The target is the putative deaminase AgaI from Escherichia coli: MERGTASGGASLLKEFHPVQTLQQVENYTALSERASEYLLAVIRSKPNAVICLATGATPLLTYHYLVEKIHQQQVDVSQLTFVKLDEWVDLPLTMPGTCETFLQQHIVQPLGLREDQLISFRSEEINETECERVTNLIARKGGLDLCVLGLGKNGHLGLNEPGESLQPACHISQLDARTQQHEMLKTAGRPVTRGITLGLKDILNAREVLLLVTGEGKQDATDRFLTAKVSTAIPASFLWLHSNFICLINT

The starting design is a helical minibinder of 65 residues: MVEGMREIIKEFKENNIPNEDMDELLDALLEGPKDPDDPEQMQKVLKKMEKIAKRVFKELEKKKK

Predicted structure:
């Protein structure tokens, strides 16, 4: 539906009407099923796609369904590259609750991906050169074909926190107080105050963006996002400026 | 104004504008409006984006000749 044709590929998307961009879905299961079909369609249309993935509870079932569909339909994933959207800084990557262990468990291992099929941030003893390393790897693959994103409780995308201004490029971010209470961090055993994230410049430069909006505690951020008013106080609001933007929402 | 900004970004992507020029455009955008209800902030950003776009496409036209 939202990605109906390879030949006219962008014809529906070229008519970026907010109503056509926004798709209400009845529940988390249905949202995840539709999201997985969208991801699969992208993979089928470009077998060497470069796909940036958010982590956490929002996309979890989407990735489960995607893996099931890939196995059932015997889709060749050997040419795909996945990109980690963000990561907690100062946690070992092997620790439960990291974005790394999430992607290893739910995408990399079930699909049997090689190590070079995941472009990923390191998390310890890093500085801004880590962003240069990752963004150069993305550029060598031809840039991002798809970003799969979730809406944060404070309106952030990845770890691009609300503020007077945004850092456009990939950067190490000081985490907002609500982000420091993230469910993934509850098992870390130490406070996490910084993250590393692709920036909104990286996200807006992707060929397509899929935003998933679901879950408790997101009503205020969702309402502000749905006004379609662009503001650095609502980082997700910049997605309304993307010409190939799809939002699947269950509220 | 949002539609105008979206169209500029779309045209840059469709014309395979060099990464440096796309970076300049997106940097200008993301200096961005803080107050979503202040049309002057949005207009200032749009004007900056239009100025960048005008220069970039003028340069592109020269290279085609």
């Amino acid at each position: 539906m939202e990605r109906g044709t390879a030949s006219g590929g962008a014809s529906l998307l070229k008519e970026f009407h907010p109503v056509q961009t926004l798709q209400q879905v009845e529940n988390y299961t249905a949202l995840s099923e539709r999201a997985s079909e969208y991801l699969l369609a992208v993979i089928r249309s470009k077998p060497n796609a470069v796909i940036c993935l958010a982590t956490g509870a929002t996309p979890l079932l989407t990735y489960h369904y995607l893996v099931e569909k890939i196995h059932q339909q015997q889709v060749d994933v050997s040419q795909l590259t996945f990109v980690k959207l963000d990561e907690w800084v100062d946690l070992p990557l092997t620790m439960p609750g990291t974005c790394e262990t999430f992607l290893q468990q739910h995408i990399v291992q079930p699909l049997g991906l090689r190590e070079d099929q995941l472009i990923s941030f390191r998390s310890e003893e890093i500085n801004e050169t880590e962003c240069e390393r990752v963004t150069n790897l993305i550029a060598r693959k031809g840039g991002l074909d798809l970003c799969v994103l979730g809406l944060g409780k404070n309106g952030h995308l990845g770890l691009n926190e609300p503020g007077e201004s945004l850092q456009p490029a990939c950067h190490i971010s000081q985490l907002d107080a609500r982000t420091q209470q993230h469910e993934m961090l509850k098992t870390a055993g130490r406070p996490v105050t910084r993250g590393i994230t692709l920036g909104l410049k990286d996200i807006l430069n992707a060929r397509e963006v899929l935003l998933l909006v679901t879950g408790e505690g997101k009503q205020d951020a969702t309402d502000r996002f749905l006004t379609a008013k662009v503001s650095t106080a609502i980082p997700a609001s910049f997605l309304w400026l993307h010409s190939n933007f799809i939002c699947l929402i269950n509220t | 104004m949002v539609e105008g900004m979206r169209e500029i970004i779309k045209e840059f992507k469709e014309n395979n504008i060099p990464n440096e020029d796309m970076d300049e455009l997106l940097d200008a955008l993301l200096e961005g409006p803080k107050d979503p209800d202040d049309p002057e902030q949005m207009q200032k950003v749009l004007k900056k984006m239009e100025k960048i776009a005008k220069r970039v496409f003028k340069e592109l036209e020269k290279k085609k000749k």

The site on the target combines nonpolar side chains (Pro168, Leu200, Leu204, Val230, Phe238 and Leu241) with charged ones (Glu164, Lys201 and Lys229). The binder's first helix lies against target Leu241 through Ser243, its second runs past Lys201 and Phe238, and the following loop reaches Glu164 and the stretch around Val230. All structures and binding changes described here are computational predictions, not experimental observations.

## Trial 1: Lys13Leu

For Lys13Leu, predicted binding is lower. In the first helix, Lys13 hydrogen bonds to target His242 and to the backbone of Leu204 and Ala206. Leucine has no side-chain donor and only grazes this patch, which probably accounts for the loss here. The starting design stays.

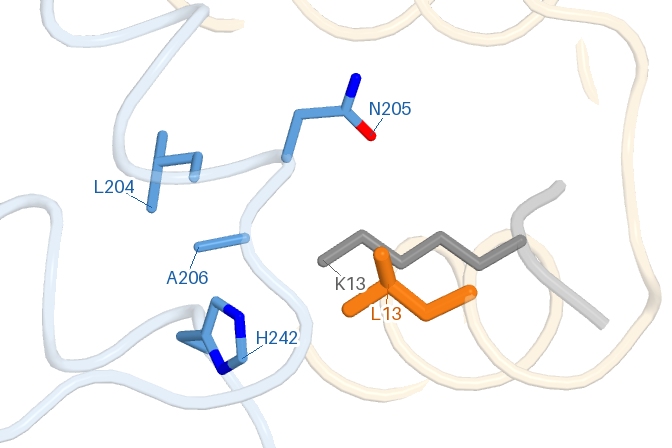
Lys13Leu beside target Leu204, Asn205, Ala206 and His242, with the old side chain gray, the new one orange and target residues blue. Only one of the repeated predictions is pictured each time, with dashes for its possible hydrogen bonds; only those that persist from model to model count as bonds in the text.

## Trial 2: Leu29Tyr/Pro36Ile

Leu29Tyr/Pro36Ile is predicted to destabilize the complex greatly, and the variant cannot be placed reliably on the target. Leu29, in the second helix, normally rests against target Phe238 and Leu241, and the loop's Pro36 against Lys229 and Ser231. Tyrosine may be too bulky, or the loop may change shape without proline. Neither substitution is kept.

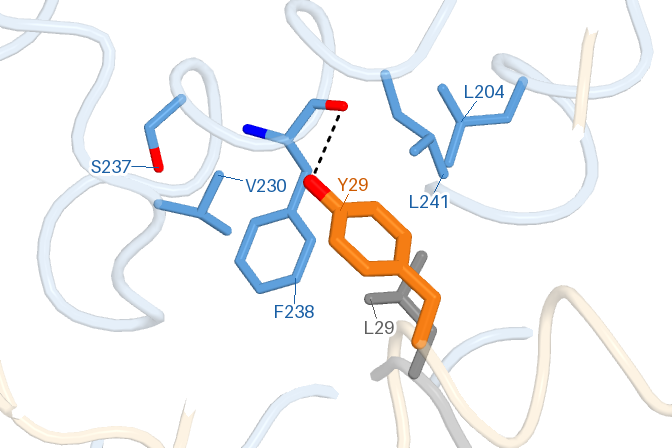
Leu29Tyr with target Leu204, Val230, Phe238 and Leu241.

## Trial 3: Ile9Leu

Bearing Ile9Leu, the binder is predicted to bind more strongly. Both side chains only brush target Leu241, but binder Leu30 gains contact with target Leu204. Leucine suits a helix better than isoleucine, whose branch sits close to the backbone, so the benefit may be indirect. This becomes the best design so far.

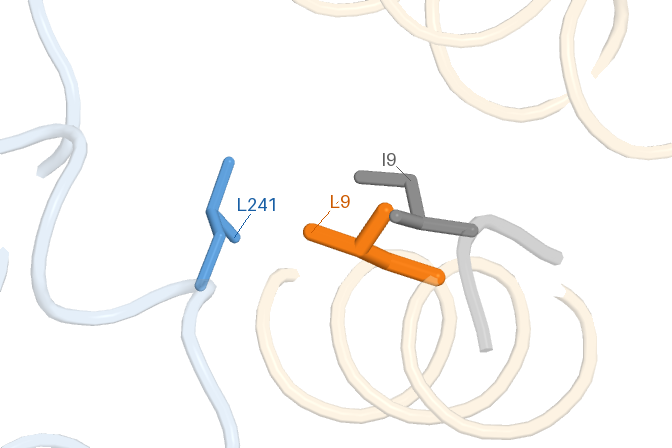
Ile9Leu next to target Leu241.

## Trial 4: Leu26Ile/Leu29Phe

Under Leu26Ile/Leu29Phe, the modelled interface becomes much weaker. Leu26 touches target Lys201, Leu204 and Asn205, whereas isoleucine keeps only Lys201. Phe29 adds contact with Leu204, but binder Asp27 loses its salt bridge to Lys201, and binder Leu30 leaves Lys201 and Leu204. The new shapes seem to unseat the second helix, and the pair is discarded.

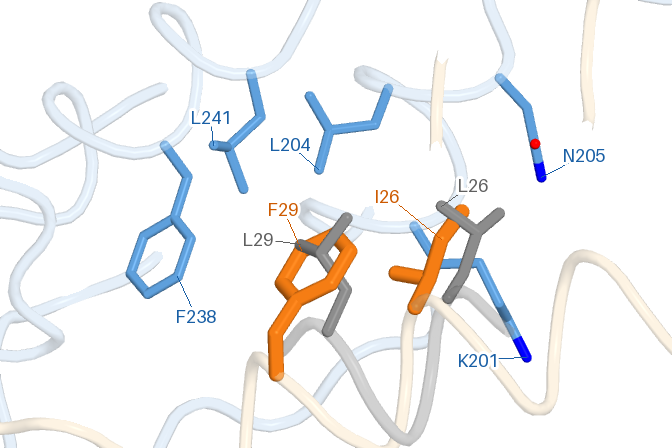
Leu26Ile/Leu29Phe among target Lys201, Leu204, Asn205, Phe238 and Leu241.

## Trial 5: Glu14Leu

The predicted verdict on Glu14Leu is that it destabilizes binding. Neither side chain at this first-helix position makes lasting contact with the target. Binder Leu30 loses touch with target Leu204, but the contacts do not explain why. Glu14 stays.

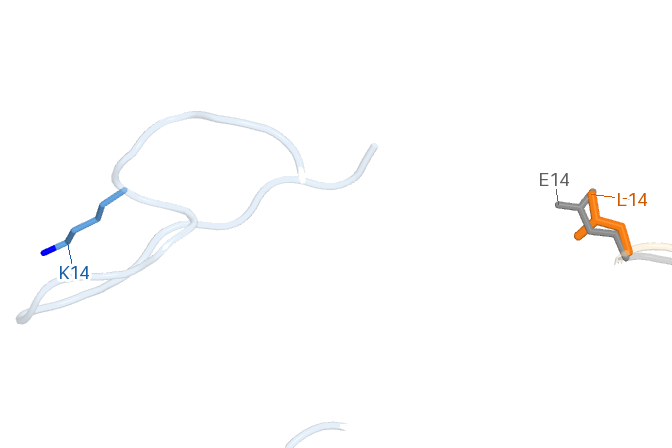
Binder substitution Glu14Leu, with the target's Lys14.

## Trial 6: Lys13Leu/Asp27Gln

Lys13Leu/Asp27Gln renders the binder less potent in the prediction. Leu13 again gives up the lysine's hydrogen bonds. Neutral Gln27 rests on target Pro168 in place of the aspartate's salt bridge to Lys201. Since Lys13Leu was unfavorable alone, the cost of Asp27Gln is uncertain. Both are dropped.

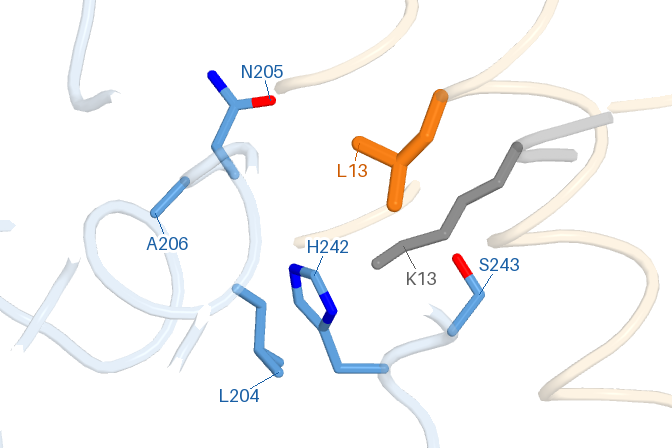
Lys13Leu near target Leu204, Asn205, Ala206, His242 and Ser243.

## Trial 7: Met22Asn

For Met22Asn, computed binding is about steady. Met22, in the second helix, skims target Asn205, and the new amide hydrogen bonds to it. However, binder Lys13 and Leu26 stop nestling against Asn205, and Leu30 leaves target Leu204, so gains and losses may cancel. Met22 is retained.

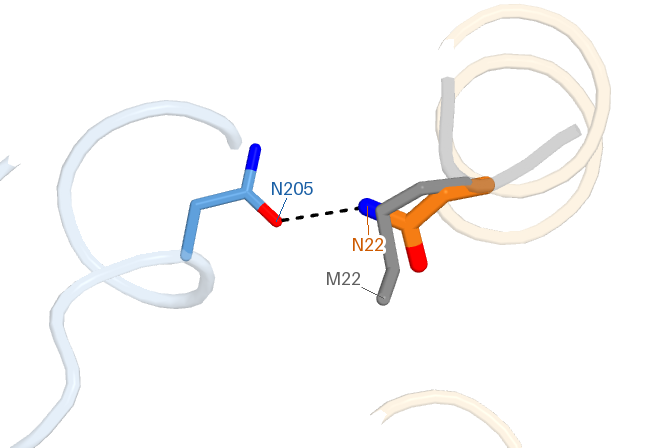
Met22Asn beside target Asn205.

## Trial 8: Asp23Leu

The predicted outcome of Asp23Leu is a greatly destabilized complex, with no dependable binding arrangement. Asp23 lies against target Lys201, where a negative charge complements the lysine and can form a salt bridge, as in the starting design. Leucine offers no such attraction, a plausible reason for the drop. Asp23 stays.

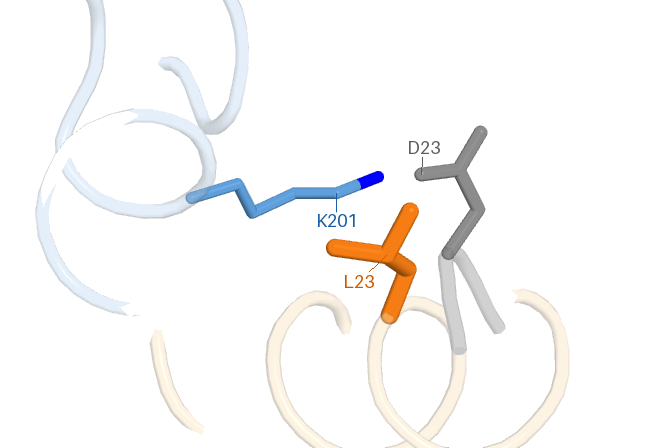
Asp23Leu beside target Lys201.

## Trial 9: Asn19Gln/Lys34Val

Bearing Asn19Gln/Lys34Val, the binder is expected to bind more strongly. Gln19 just reaches target Asn205, where asparagine had no steady contact. In the loop, Val34 gives up the lysine's salt bridge to target Glu164 but still touches that residue and keeps the backbone hydrogen bond to Ser231. Binder Pro33 gains contact with target Val230. Valine may help by stiffening the loop, though neither substitution is tested alone. The pair joins Leu9 in the best design so far.

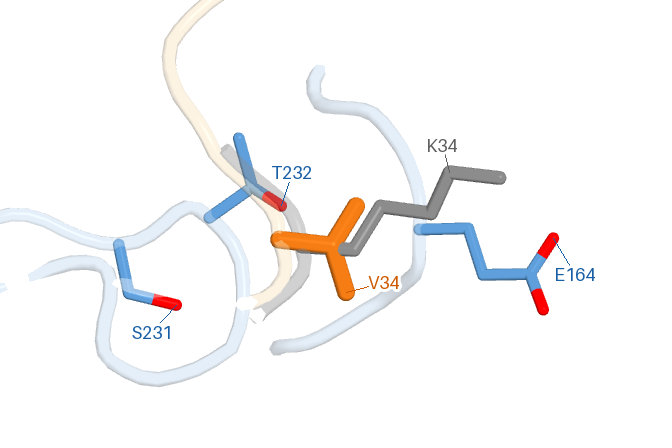
Lys34Val with target Glu164, Ser231 and Thr232.

## Trial 10: Asp27Gly/Leu29Phe

Under Asp27Gly/Leu29Phe, the predicted interface becomes far weaker. Gly27 loses the salt bridge to target Lys201, although binder Asp23 forms one instead. Phe29 keeps contact with target Leu241 but loses Phe238. Glycine tends to loosen helices and the aromatic ring may fit poorly, so either could be responsible. Neither is kept.

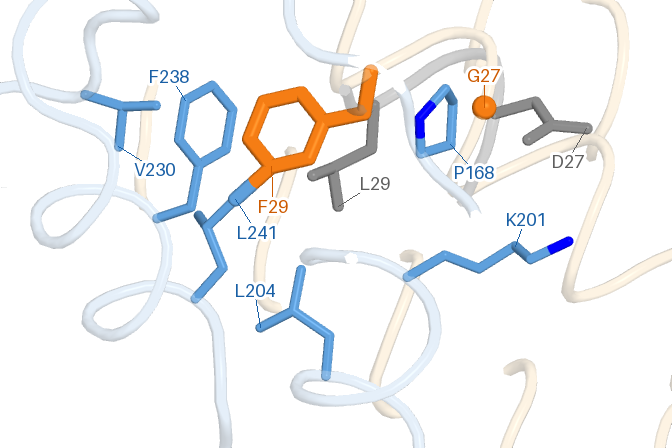
Asp27Gly/Leu29Phe with target Pro168, Lys201, Leu204, Phe238 and Leu241.

## Trial 11: Leu26Asn/Pro33Thr

Leu26Asn/Pro33Thr is judged strongly destabilizing in the prediction, which leaves the binder's position uncertain. Leu26 normally covers target Lys201 and Leu204, a job for which a short polar amide seems ill suited. The loop's Pro33 touches target Val230 and makes a backbone hydrogen bond with Thr232, which may rely on its rigidity. Both are set aside.

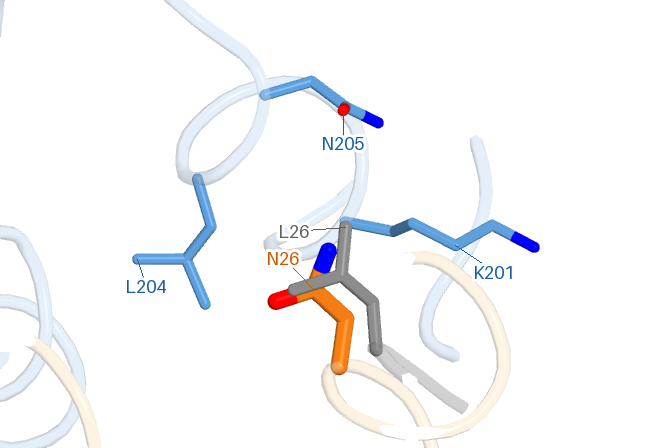
Leu26Asn laid onto the earlier design's pose, beside target Lys201, Leu204 and Asn205.

## Trial 12: Val2Gln/Pro36Ala

Val2Gln/Pro36Ala renders the binder more potent by prediction. Val2 simply touches target Val230. Glutamine keeps that contact, reaches Leu241 and hydrogen bonds to the backbone of Ala228 and Val230. Alanine has the backbone NH that proline lacks, and Ala36 forms a main-chain hydrogen bond with Val230 while staying against Lys229.

The loop shifts too: binder Val34 moves from target Glu164 to Val230, and Pro33 loses its contacts. Binder Leu30 gains a backbone hydrogen bond with target Leu166. Either substitution could drive the gain, and both enter the best design so far.

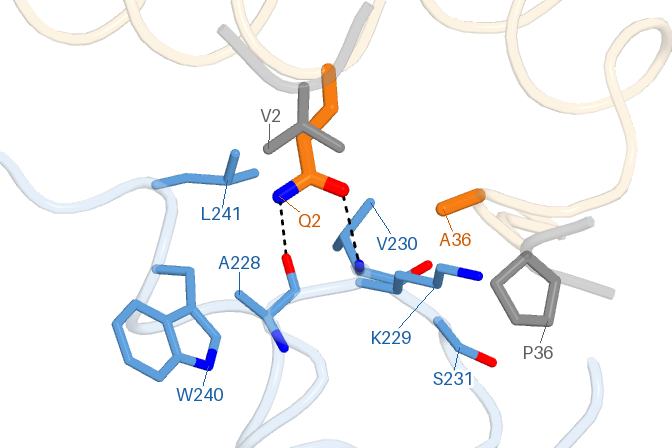
Val2Gln/Pro36Ala around target Ala228, Lys229, Val230, Ser231 and Leu241.

## Trial 13: Lys10Glu/Lys13Leu

For Lys10Glu/Lys13Leu, predicted binding is roughly unchanged. Glu10 touches target Ser243 as lysine did. Leu13 rests on target His242 but loses the hydrogen bonds to the backbone of Leu204, Asn205 and Ala206. Glu10 may compensate, or the design may now depend less on those bonds, but the contacts do not say which. Both lysines stay.

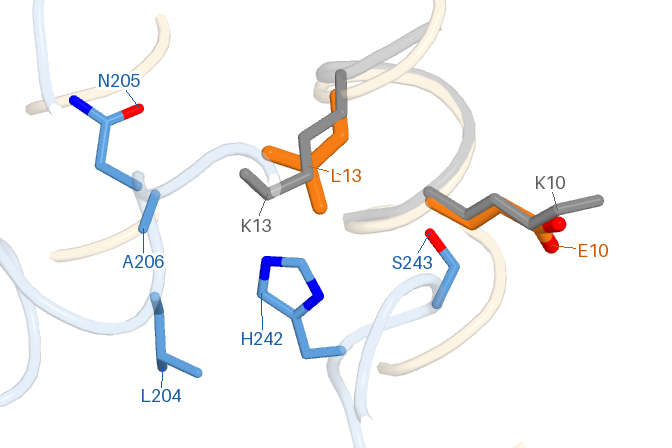
Lys10Glu/Lys13Leu near target Leu204, Asn205, Ala206, His242 and Ser243, with the old binder laid onto the new pose.

## Trial 14: Asp27Lys/Leu30Pro

Asp27Lys/Leu30Pro is predicted to destabilize the complex severely, and no trustworthy placement emerges. Lys27 replaces the salt-bridge partner of target Lys201 with a like charge. Proline tends to break helices, and it displaces a leucine nestled among target Pro168, Leu200, Lys201, Leu204 and Phe238. Either could be enough, and both are discarded.

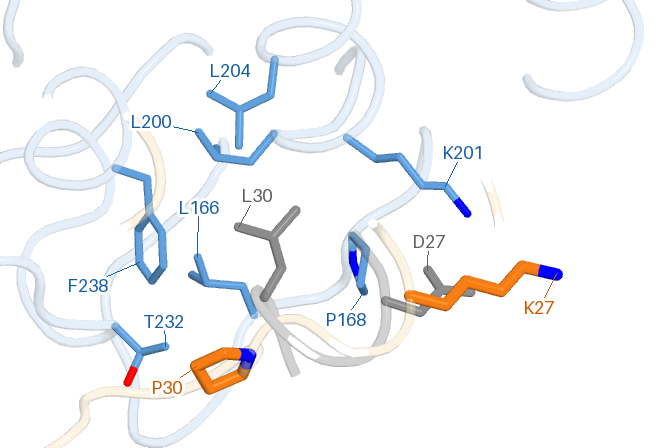
Asp27Lys/Leu30Pro laid onto the earlier design's pose, with target Pro168, Leu200, Lys201, Leu204 and Phe238.

## Trial 15: Gln19Ser

Bearing Gln19Ser, the binder has about the same predicted strength. Glutamine's contact with target Asn205 is marginal, and serine makes no steady contact. Gln19 stays, but its apparent dispensability hints that Lys34Val mattered more in trial 9.

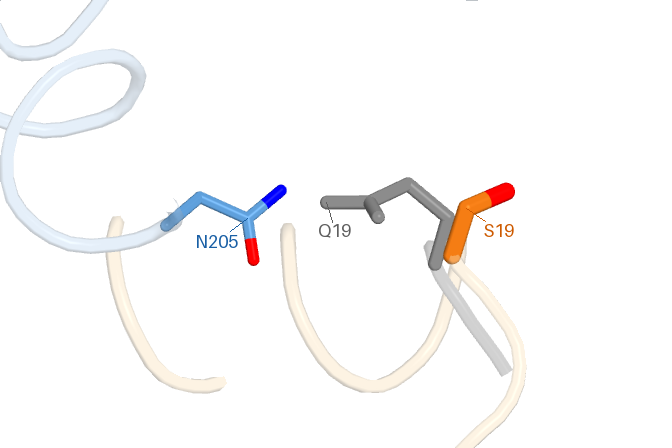
Gln19Ser near target Asn205.

## Trial 16: Gln2Trp/Asp23Ser

Under Gln2Trp/Asp23Ser, the computed interface becomes weaker. Trp2 still touches target Val230 and Leu241 but loses the hydrogen bonds to the backbone of Ala228 and Val230. Ser23 hydrogen bonds to target Lys201, yet lacks aspartate's charge. Both losses may contribute, and the pair is dropped.

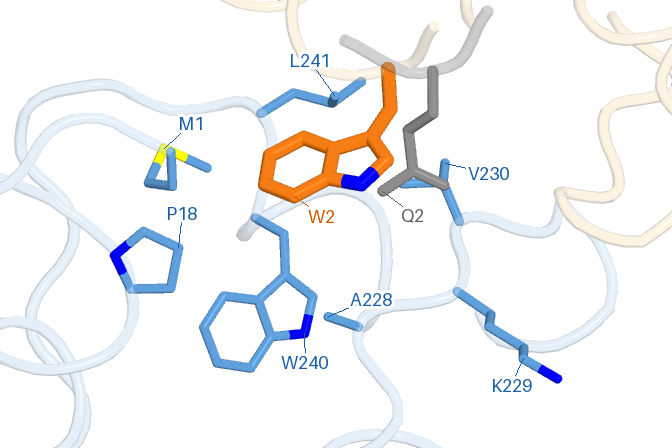
Gln2Trp with target Ala228, Lys229, Val230, Trp240 and Leu241.

## Trial 17: Asp23Gln/Leu29His

The prediction rates Asp23Gln/Leu29His as strongly destabilizing and cannot settle where the binder sits. Gln23 removes a negative charge beside target Lys201, while His29 puts a polar ring where leucine met Phe238 and Leu241. Both positions have fared poorly before, so the blame cannot be divided. Neither substitution is kept.

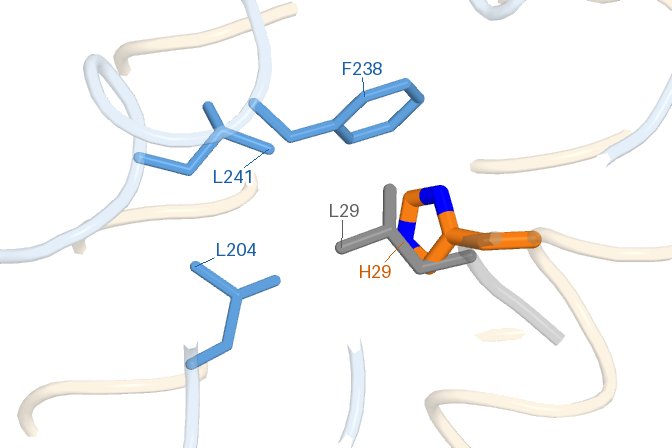
Leu29His laid onto the earlier design's pose, beside target Leu204, Phe238 and Leu241.

## Trial 18: Gln19Met/Ala36Ile

Gln19Met/Ala36Ile renders the binder less potent in the model. Met19 makes no lasting target contact. Ile36 keeps the backbone hydrogen bond to target Val230 and still touches Lys229, but neither it nor binder Met42 now sits snugly against Val230. As position 19 tolerated serine, the bulky isoleucine is the likelier cause, though this is not isolated. Both are dropped.

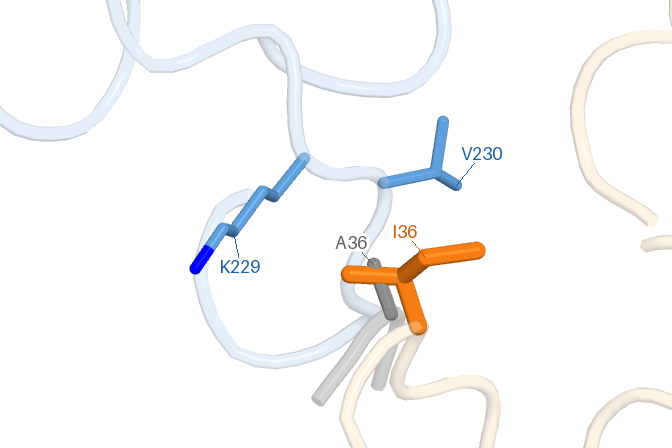
Ala36Ile beside target Lys229 and Val230.

## The final design

The best design overall comes from trial 12. It carries Val2Gln/Ile9Leu/Asn19Gln/Lys34Val/Pro36Ala and is predicted to bind far better than the start, with a confidently modelled interface.

Its sequence is: MQEGMREILKEFKENNIPQEDMDELLDALLEGPVDADDPEQMQKVLKKMEKIAKRVFKELEKKKK

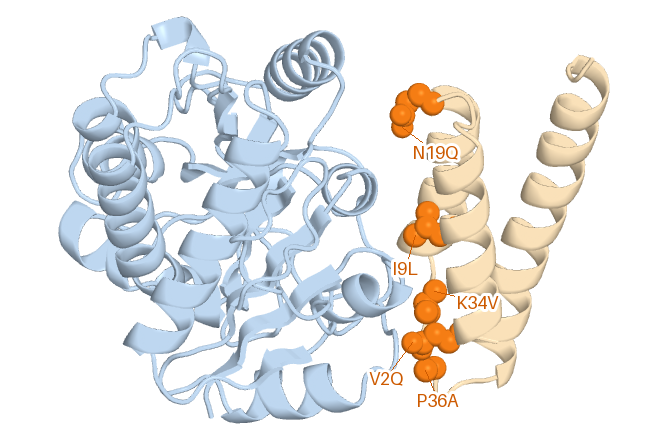
The whole final complex, with the target pale blue, the binder pale orange and the side chains that differ from the start as orange spheres.

## What this target wants

The predictions favor leucines at binder positions 26, 29 and 30, covering the target's nonpolar patch from Pro168 and Leu204 to Phe238 and Leu241. Every variant that altered one fared far worse, although each carried a second substitution. Beside them, aspartates at 23 and 27 suit target Lys201, with the most direct evidence at 23.

In the first helix, the predictions favor leucine at 9 near target Leu241, and hydrogen-bond donors that reach exposed target backbone: glutamine at 2 and, less consistently, lysine at 13. In the loop, they favor valine at 34 and a small residue with a free backbone NH at 36, both against target Val230. Positions 19 and 22 tolerate small polar side chains.

The changes to avoid are rings at 29, loss of negative charge near target Lys201, glycine or proline in the second helix, and probably bulk at 2 or 36. Even a position without target contact needs care, since leucine in place of Glu14 lowers predicted binding.